# Reshaping a minibinder for an acyl carrier protein

The target is an acyl carrier protein from Kineosporia, or possibly one domain of it: MTRDQIFATVVEFATSVGDQVSGQTIALDDTPLSVHGLSSMGLLQLFTQLEDHFGIRISDGDGLRAGSALDVVDLVERKLGARAGETS

The starting design is a 93-residue minibinder: SKYYRKFTEEEIEKVEKILEKFRGEEGIREILFKILKEEDYTREERDRLVKLLLEASEKISSPEEMMRLLKELLEKARTVEEKLEIIERYANQ

Computed backbone of the complex, before any changes:
């Protein structure tokens, strides 16, 4: 799973959960997703969708740390790497 | 400015302690995150809020009481000072 594939999924899910989110303006950077219109409830829904889609666990601490698309992509990438280590 | 908006590891540890006590209470998690992430706080203001919320959570014995506190913060407080006053009532019971 590449970072570009993860980012595309994050944007897709962010626009799905947020009525006022424009995916066209979201870049892979540290701009808070709230600037793009994603509420804290929307962010929690985004995390639930990412957990289900990628088969990962996003802790409460992870949720507090992650506010931007870059944060979320880094988080998912880290979790996917940790899952791979668990099976070995 | 983005440095000032990030949660410190100390803040995260305190919030995790609160949510561990109320594990499985999705409504508590949702409202707590809304309070902490959706409002602009100075670093000092948020540090005070998180510290006092942890203290109150240690005195609160039920999820229903915790939910009452969090709803008061959303519905009755317009300023950080008002939020702190509400939390302090629960911390000093």

The site on the target combines a helical stretch containing Ser40, Met41 and Leu44 with another running from Asp60 to Arg65. The binder's first helix lies along the second stretch, with Ile12 against the target's Gly61, Leu64 and Arg65. Its second helix spans both, placing Phe33 between the target's Leu44 and Leu64. Salt bridges join the binder's Lys6, Glu9 and Arg29 to the target's Asp71, Arg65 and Asp60, respectively.

Nothing here is measured in a lab: the structures are predicted, and each effect is judged by a model's assessment of the interface. Every candidate is made from, and compared with, the best design so far, the incumbent. Substitutions are always in the binder.

## 1. Phe33 to Trp

Changing Phe33 to Trp leaves predicted binding about the same. In helix 2, Phe touches the target's Leu44, Asp60, Gly63 and Leu64. The larger ring gives up Asp60 but reaches Leu43 and Phe47, while the binder's Arg29 settles against Asp60. Either aromatic seems to suit this spot, and the starting design stays.

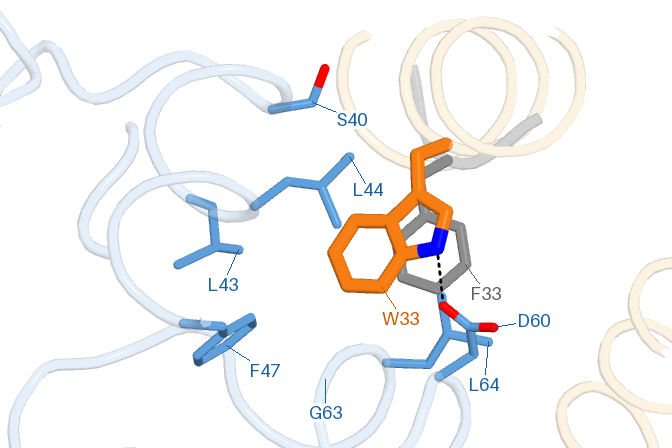
Phe33 to Trp near the target's Leu43, Leu44, Phe47 and Leu64, with the old side chain gray, the new one orange and target residues blue. Only one of the repeated predictions is pictured each time, with dashes for its possible hydrogen bonds; the description keeps to bonds found in a majority of the models.

## 2. Glu38 to Asp

With Glu38 to Asp, predicted affinity rises, giving a new incumbent. Both acids rest against the target's Ser40 and hydrogen bond to its side chain and backbone. The binder's Tyr4 also gains hydrogen bonds to the backbone of the target's Leu64 and Arg65. Shorter Asp may hold Ser40 with less flexibility to lose, though the contacts don't settle the cause.

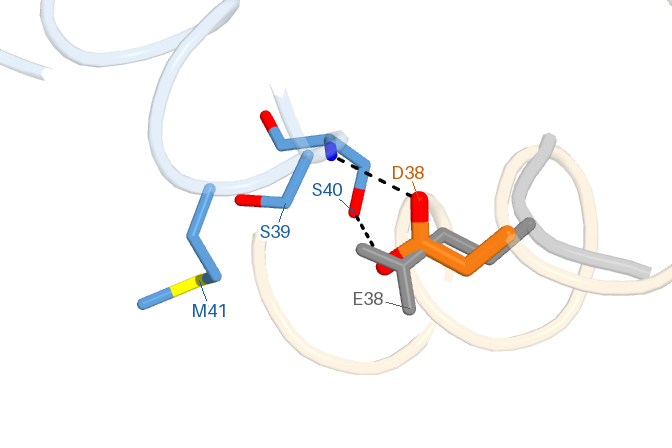
Glu38 to Asp beside the target's Ser39, Ser40 and Met41.

## 3. Phe33 to Ala

Phe33 to Ala ranks far lower, and the model cannot place the binder with confidence. A methyl group presumably leaves a gap where the ring bridged the target's Leu44 and Leu64.

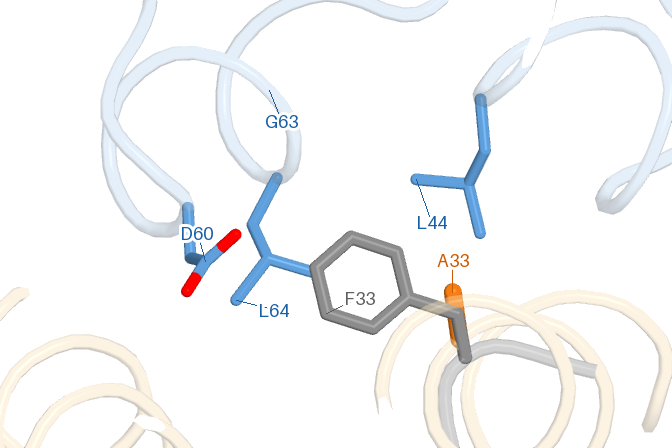
Phe33 to Ala with the target's Leu44, Asp60, Gly63 and Leu64.

## 4. Leu19 to Lys

Predicted binding is much weaker after Leu19 to Lys, with no reliable docking arrangement. Leu19, in helix 1, lies against the target's Asp60. Lysine might look like a natural partner for that acid, but the binder's Arg29 already pairs with it. Losing nonpolar packing while crowding in another positive charge may be the cost.

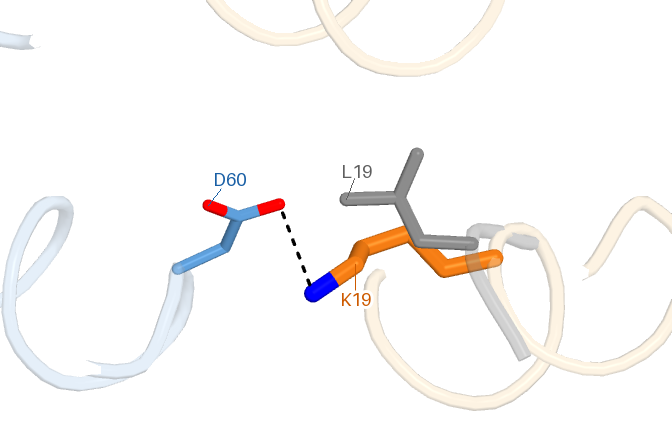
Leu19 to Lys beside the target's Asp60.

## 5. Lys2 to Leu, Ile12 to Val and Phe33 to Leu

Together, Lys2 to Leu, Ile12 to Val and Phe33 to Leu rank far lower. Position 2 only grazes the target before and after, and Val12 keeps the partners of Ile. Leu33 retains only the target's Leu44, and the binder's Tyr4 loses its backbone hydrogen bonds. The missing ring is the likeliest cause, though this candidate doesn't isolate it.

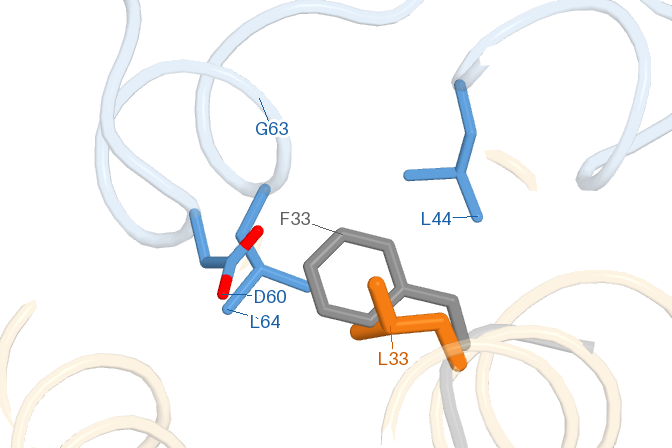
Phe33 to Leu with the target's Leu44, Asp60, Gly63 and Leu64.

## 6. Ile12 to Val

On its own, Ile12 to Val strengthens predicted binding and is carried forward, so it probably did not sink the previous candidate. Val still meets the target's Gly61, Leu64 and Arg65. Glycine lets a helix approach closely, which may favor the smaller side chain. The binder's Tyr4 loses its backbone hydrogen bonds here too, suggesting they are dispensable.

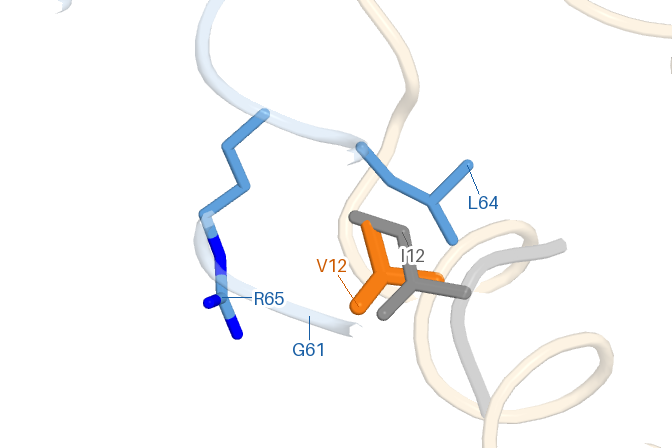
Ile12 to Val against the target's Gly61, Leu64 and Arg65.

## 7. Arg5 to Lys, Glu16 to Gln and Leu19 to Met

Predicted affinity falls with Arg5 to Lys, Glu16 to Gln and Leu19 to Met. In the binder's opening loop, Arg5 touches the target's Pro32 and hydrogen bonds to Ser34, whereas Lys holds neither. Gln16 stays against the target's Gly61 but loses the hydrogen bond to its backbone, and Met19 keeps Asp60. Either polar loss could contribute.

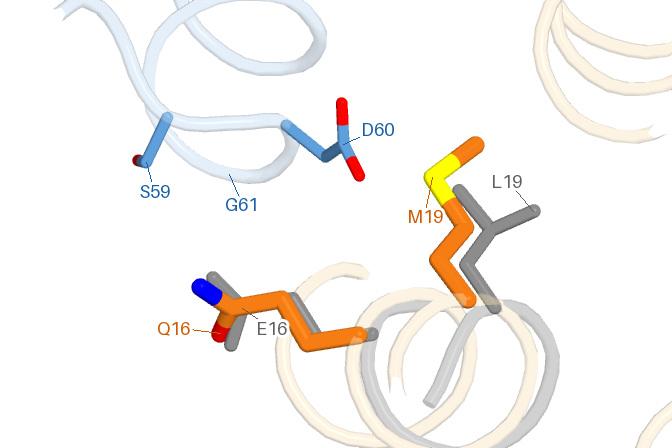
Glu16 to Gln and Leu19 to Met near the target's Ser59, Asp60 and Gly61.

## 8. Glu30 to Gln, Phe33 to Trp and Lys37 to Phe

The combination of Glu30 to Gln, Phe33 to Trp and Lys37 to Phe ranks higher and becomes the incumbent. Gln30 keeps the target's Met41. Trp33 holds Leu44, Gly63 and Leu64, adds Leu43 and hydrogen bonds to Asp60, something a Phe ring cannot do.

Position 37 switches partners. Lys hydrogen bonds to the backbone of the target's Gly63, Leu64 and Ala66, while Phe lies across Ser34, Ser39, Ser40 and Leu43. Elsewhere, the binder's Glu16 loses its hydrogen bond to Gly61. Since Trp33 alone was neutral, the gain presumably needs at least one of its companions, perhaps through both rings meeting Leu43.

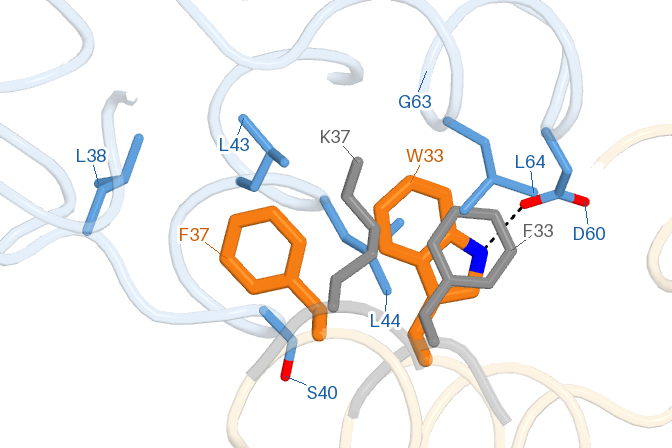
Phe33 to Trp and Lys37 to Phe among the target's Ser40, Leu43, Leu44, Asp60 and Leu64.

## 9. Arg43 to Ala

Arg43 to Ala weakens predicted binding. This binder position is in helix 3, where neither side chain makes a lasting contact with the target, so the interface offers no explanation.

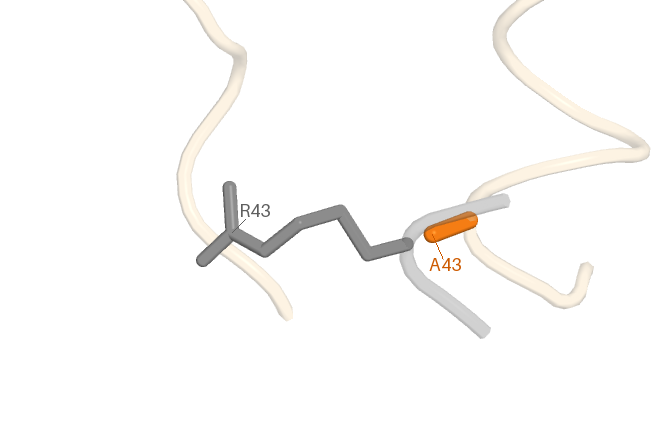
Arg43 to Ala, with no target residue close enough to be drawn.

## 10. Val12 to Gln

Predicted affinity drops sharply with Val12 to Gln, and the binder's placement becomes uncertain. The incumbent's Val sits against the target's Gly61 and Arg65, probably in too tight a space for a longer, polar side chain.

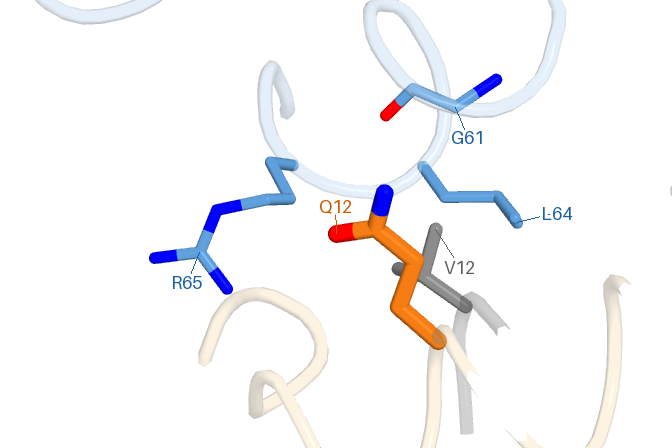
Val12 to Gln by the target's Gly61, Leu64 and Arg65.

## 11. Glu9 to Thr

The Glu9 to Thr candidate ranks lower. From helix 1, Glu lies along the target's Arg65 and forms a salt bridge with it. Short, neutral Thr hardly reaches the arginine, suggesting that length and charge are useful here.

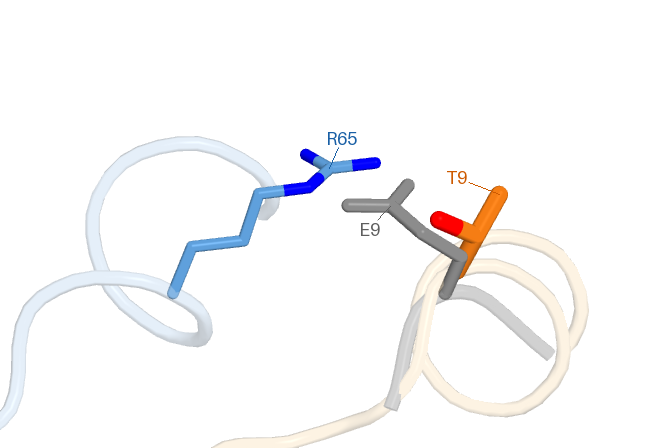
Glu9 to Thr beside the target's Arg65.

## 12. Lys6 to Phe, Phe7 to Leu and Trp33 to Phe

With Lys6 to Phe, Phe7 to Leu and Trp33 to Phe, predicted binding is much weaker. Phe6 forfeits the salt bridge to the target's Asp71, while Leu7 keeps Leu64. Phe33 retains Leu44 and Leu64 but loses Leu43, Gly63 and the Asp60 hydrogen bond. The binder shifts, and its Phe37 leaves the target's Ser34 and Ser39. No single substitution can take the blame.

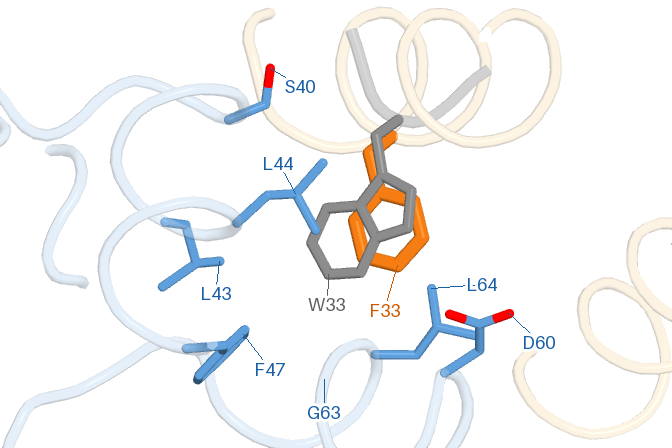
Trp33 to Phe among the target's Leu43, Leu44, Asp60, Gly63 and Leu64.

## 13. Val12 to Trp

Val12 to Trp ranks far lower and yields no dependable model of the complex. So large a ring probably cannot fit where Val meets the target's Gly61 and Arg65.

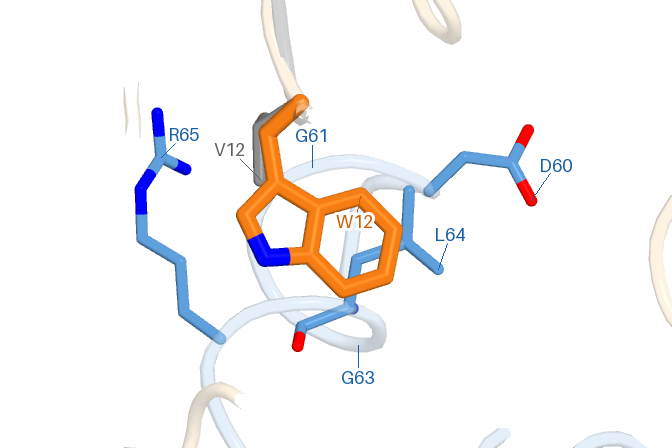
Val12 to Trp, laid onto the earlier design's pose, near the target's Gly61, Leu64 and Arg65.

## 14. Lys6 to Arg, Val12 to Ile and Trp33 to Phe

Predicted affinity falls steeply with Lys6 to Arg, Val12 to Ile and Trp33 to Phe. Arg6 keeps the target's Asp71, adding a salt bridge to Asp30 and a hydrogen bond to the Arg65 backbone. Ile12 trades Gly61 for Leu64, and Phe33 loses Leu43, Gly63 and the hydrogen bond to Asp60.

The extra polar contacts evidently don't compensate. Both candidates that restore Phe33 fare badly, hinting that Trp matters once Phe37 is present, but neither tests that alone.

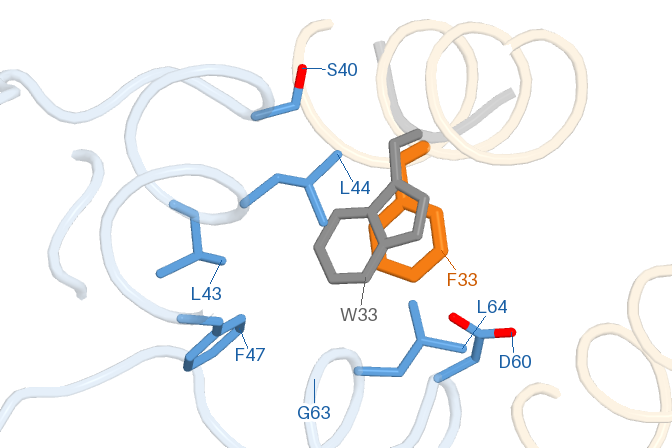
Trp33 to Phe with the target's Leu43, Leu44, Phe47, Asp60 and Leu64.

## 15. Val12 to Thr

After Val12 to Thr, predicted binding is weaker. Thr has nearly the shape of Val, with a hydroxyl replacing a methyl. It keeps the target's Gly61 but loses Arg65. The binder's Glu9 loses its salt bridge to that arginine too, although Glu16 regains its hydrogen bond to Gly61. Val's nonpolar surface may help hold Arg65 in position.

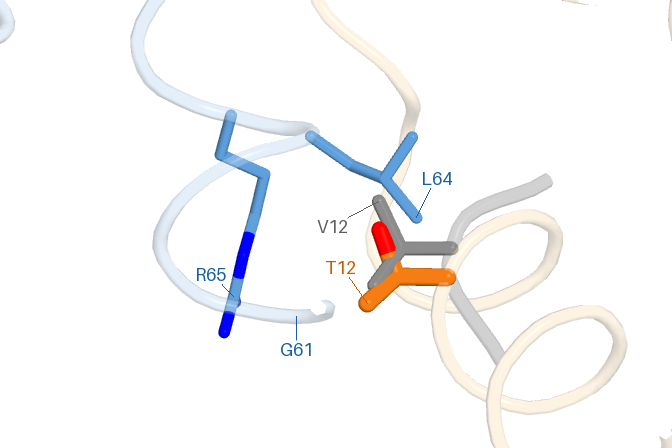
Val12 to Thr against the target's Gly61, Leu64 and Arg65.

## 16. Phe37 to Gln

Phe37 to Gln brings a large fall in predicted affinity. The ring covers the target's Ser34, Ser39, Ser40 and Leu43, whereas Gln only brushes Ser40 and Leu64. It seems to supply neither the broad face of Phe nor the backbone hydrogen bonds of the original Lys.

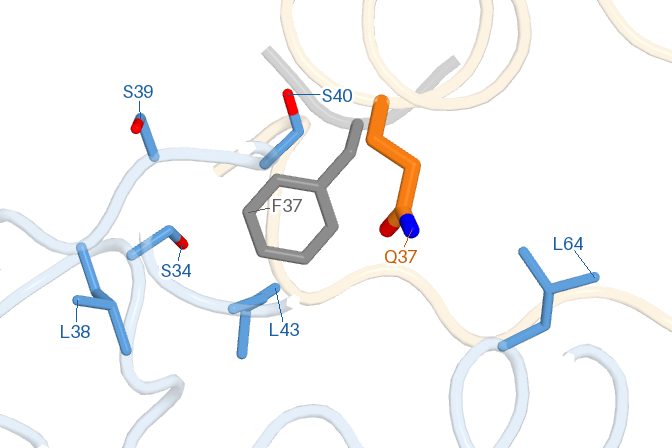
Phe37 to Gln near the target's Ser34, Ser39, Ser40 and Leu43.

## 17. Tyr3 to Met

Tyr3 to Met ranks about level, and the incumbent stays. Tyr rests on the target's Val35 and Met only skims it, so this loop contact appears to contribute little.

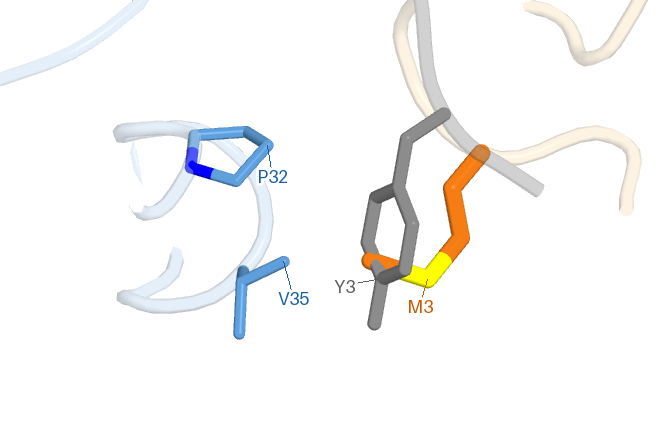
Tyr3 to Met near the target's Pro32 and Val35.

## The best design

Candidate 8 is the best overall, ranking far higher than the start with a confidently predicted interface. It carries Ile12 to Val, Glu30 to Gln, Phe33 to Trp, Lys37 to Phe and Glu38 to Asp.

Its sequence is: SKYYRKFTEEEVEKVEKILEKFRGEEGIRQILWKILFDEDYTREERDRLVKLLLEASEKISSPEEMMRLLKELLEKARTVEEKLEIIERYANQ

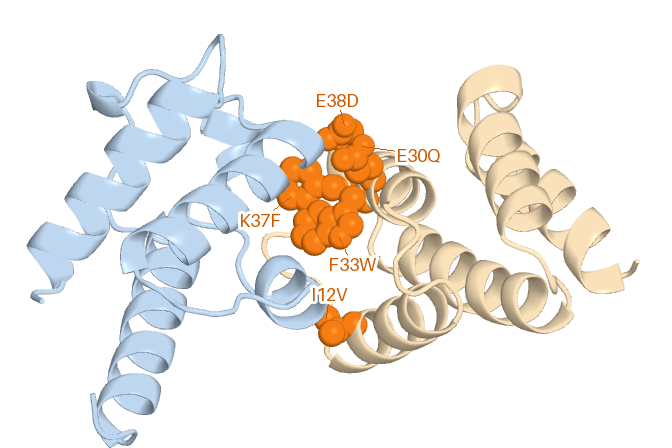
The whole final complex, with the target pale blue, the binder pale orange and side chains that differ from the start as orange spheres.

## What this target wants

The predictions favor two aromatic side chains on the binder's helix 2. Position 33 needs a ring between the target's Leu44 and Leu64, with Trp also reaching Leu43 and Asp60. Phe37 covers Leu43 and the nearby serines, and beside it Asp38 is preferred to Glu for holding Ser40.

On helix 1, they favor small, nonpolar Val12 against the target's Gly61 and Arg65, Glu9 to pair with Arg65, and Leu19 beside Asp60. The best design also keeps the salt bridges from Lys6 to Asp71 and Arg29 to Asp60, though neither is tested alone.

The substitutions to avoid, by these predictions, are a small side chain at binder position 33, anything bulky or polar at 12, Lys at 19, Thr at 9 and Gln at 37. The binder's Arg43 is worth keeping despite lying away from the target, while position 3 looks more forgiving.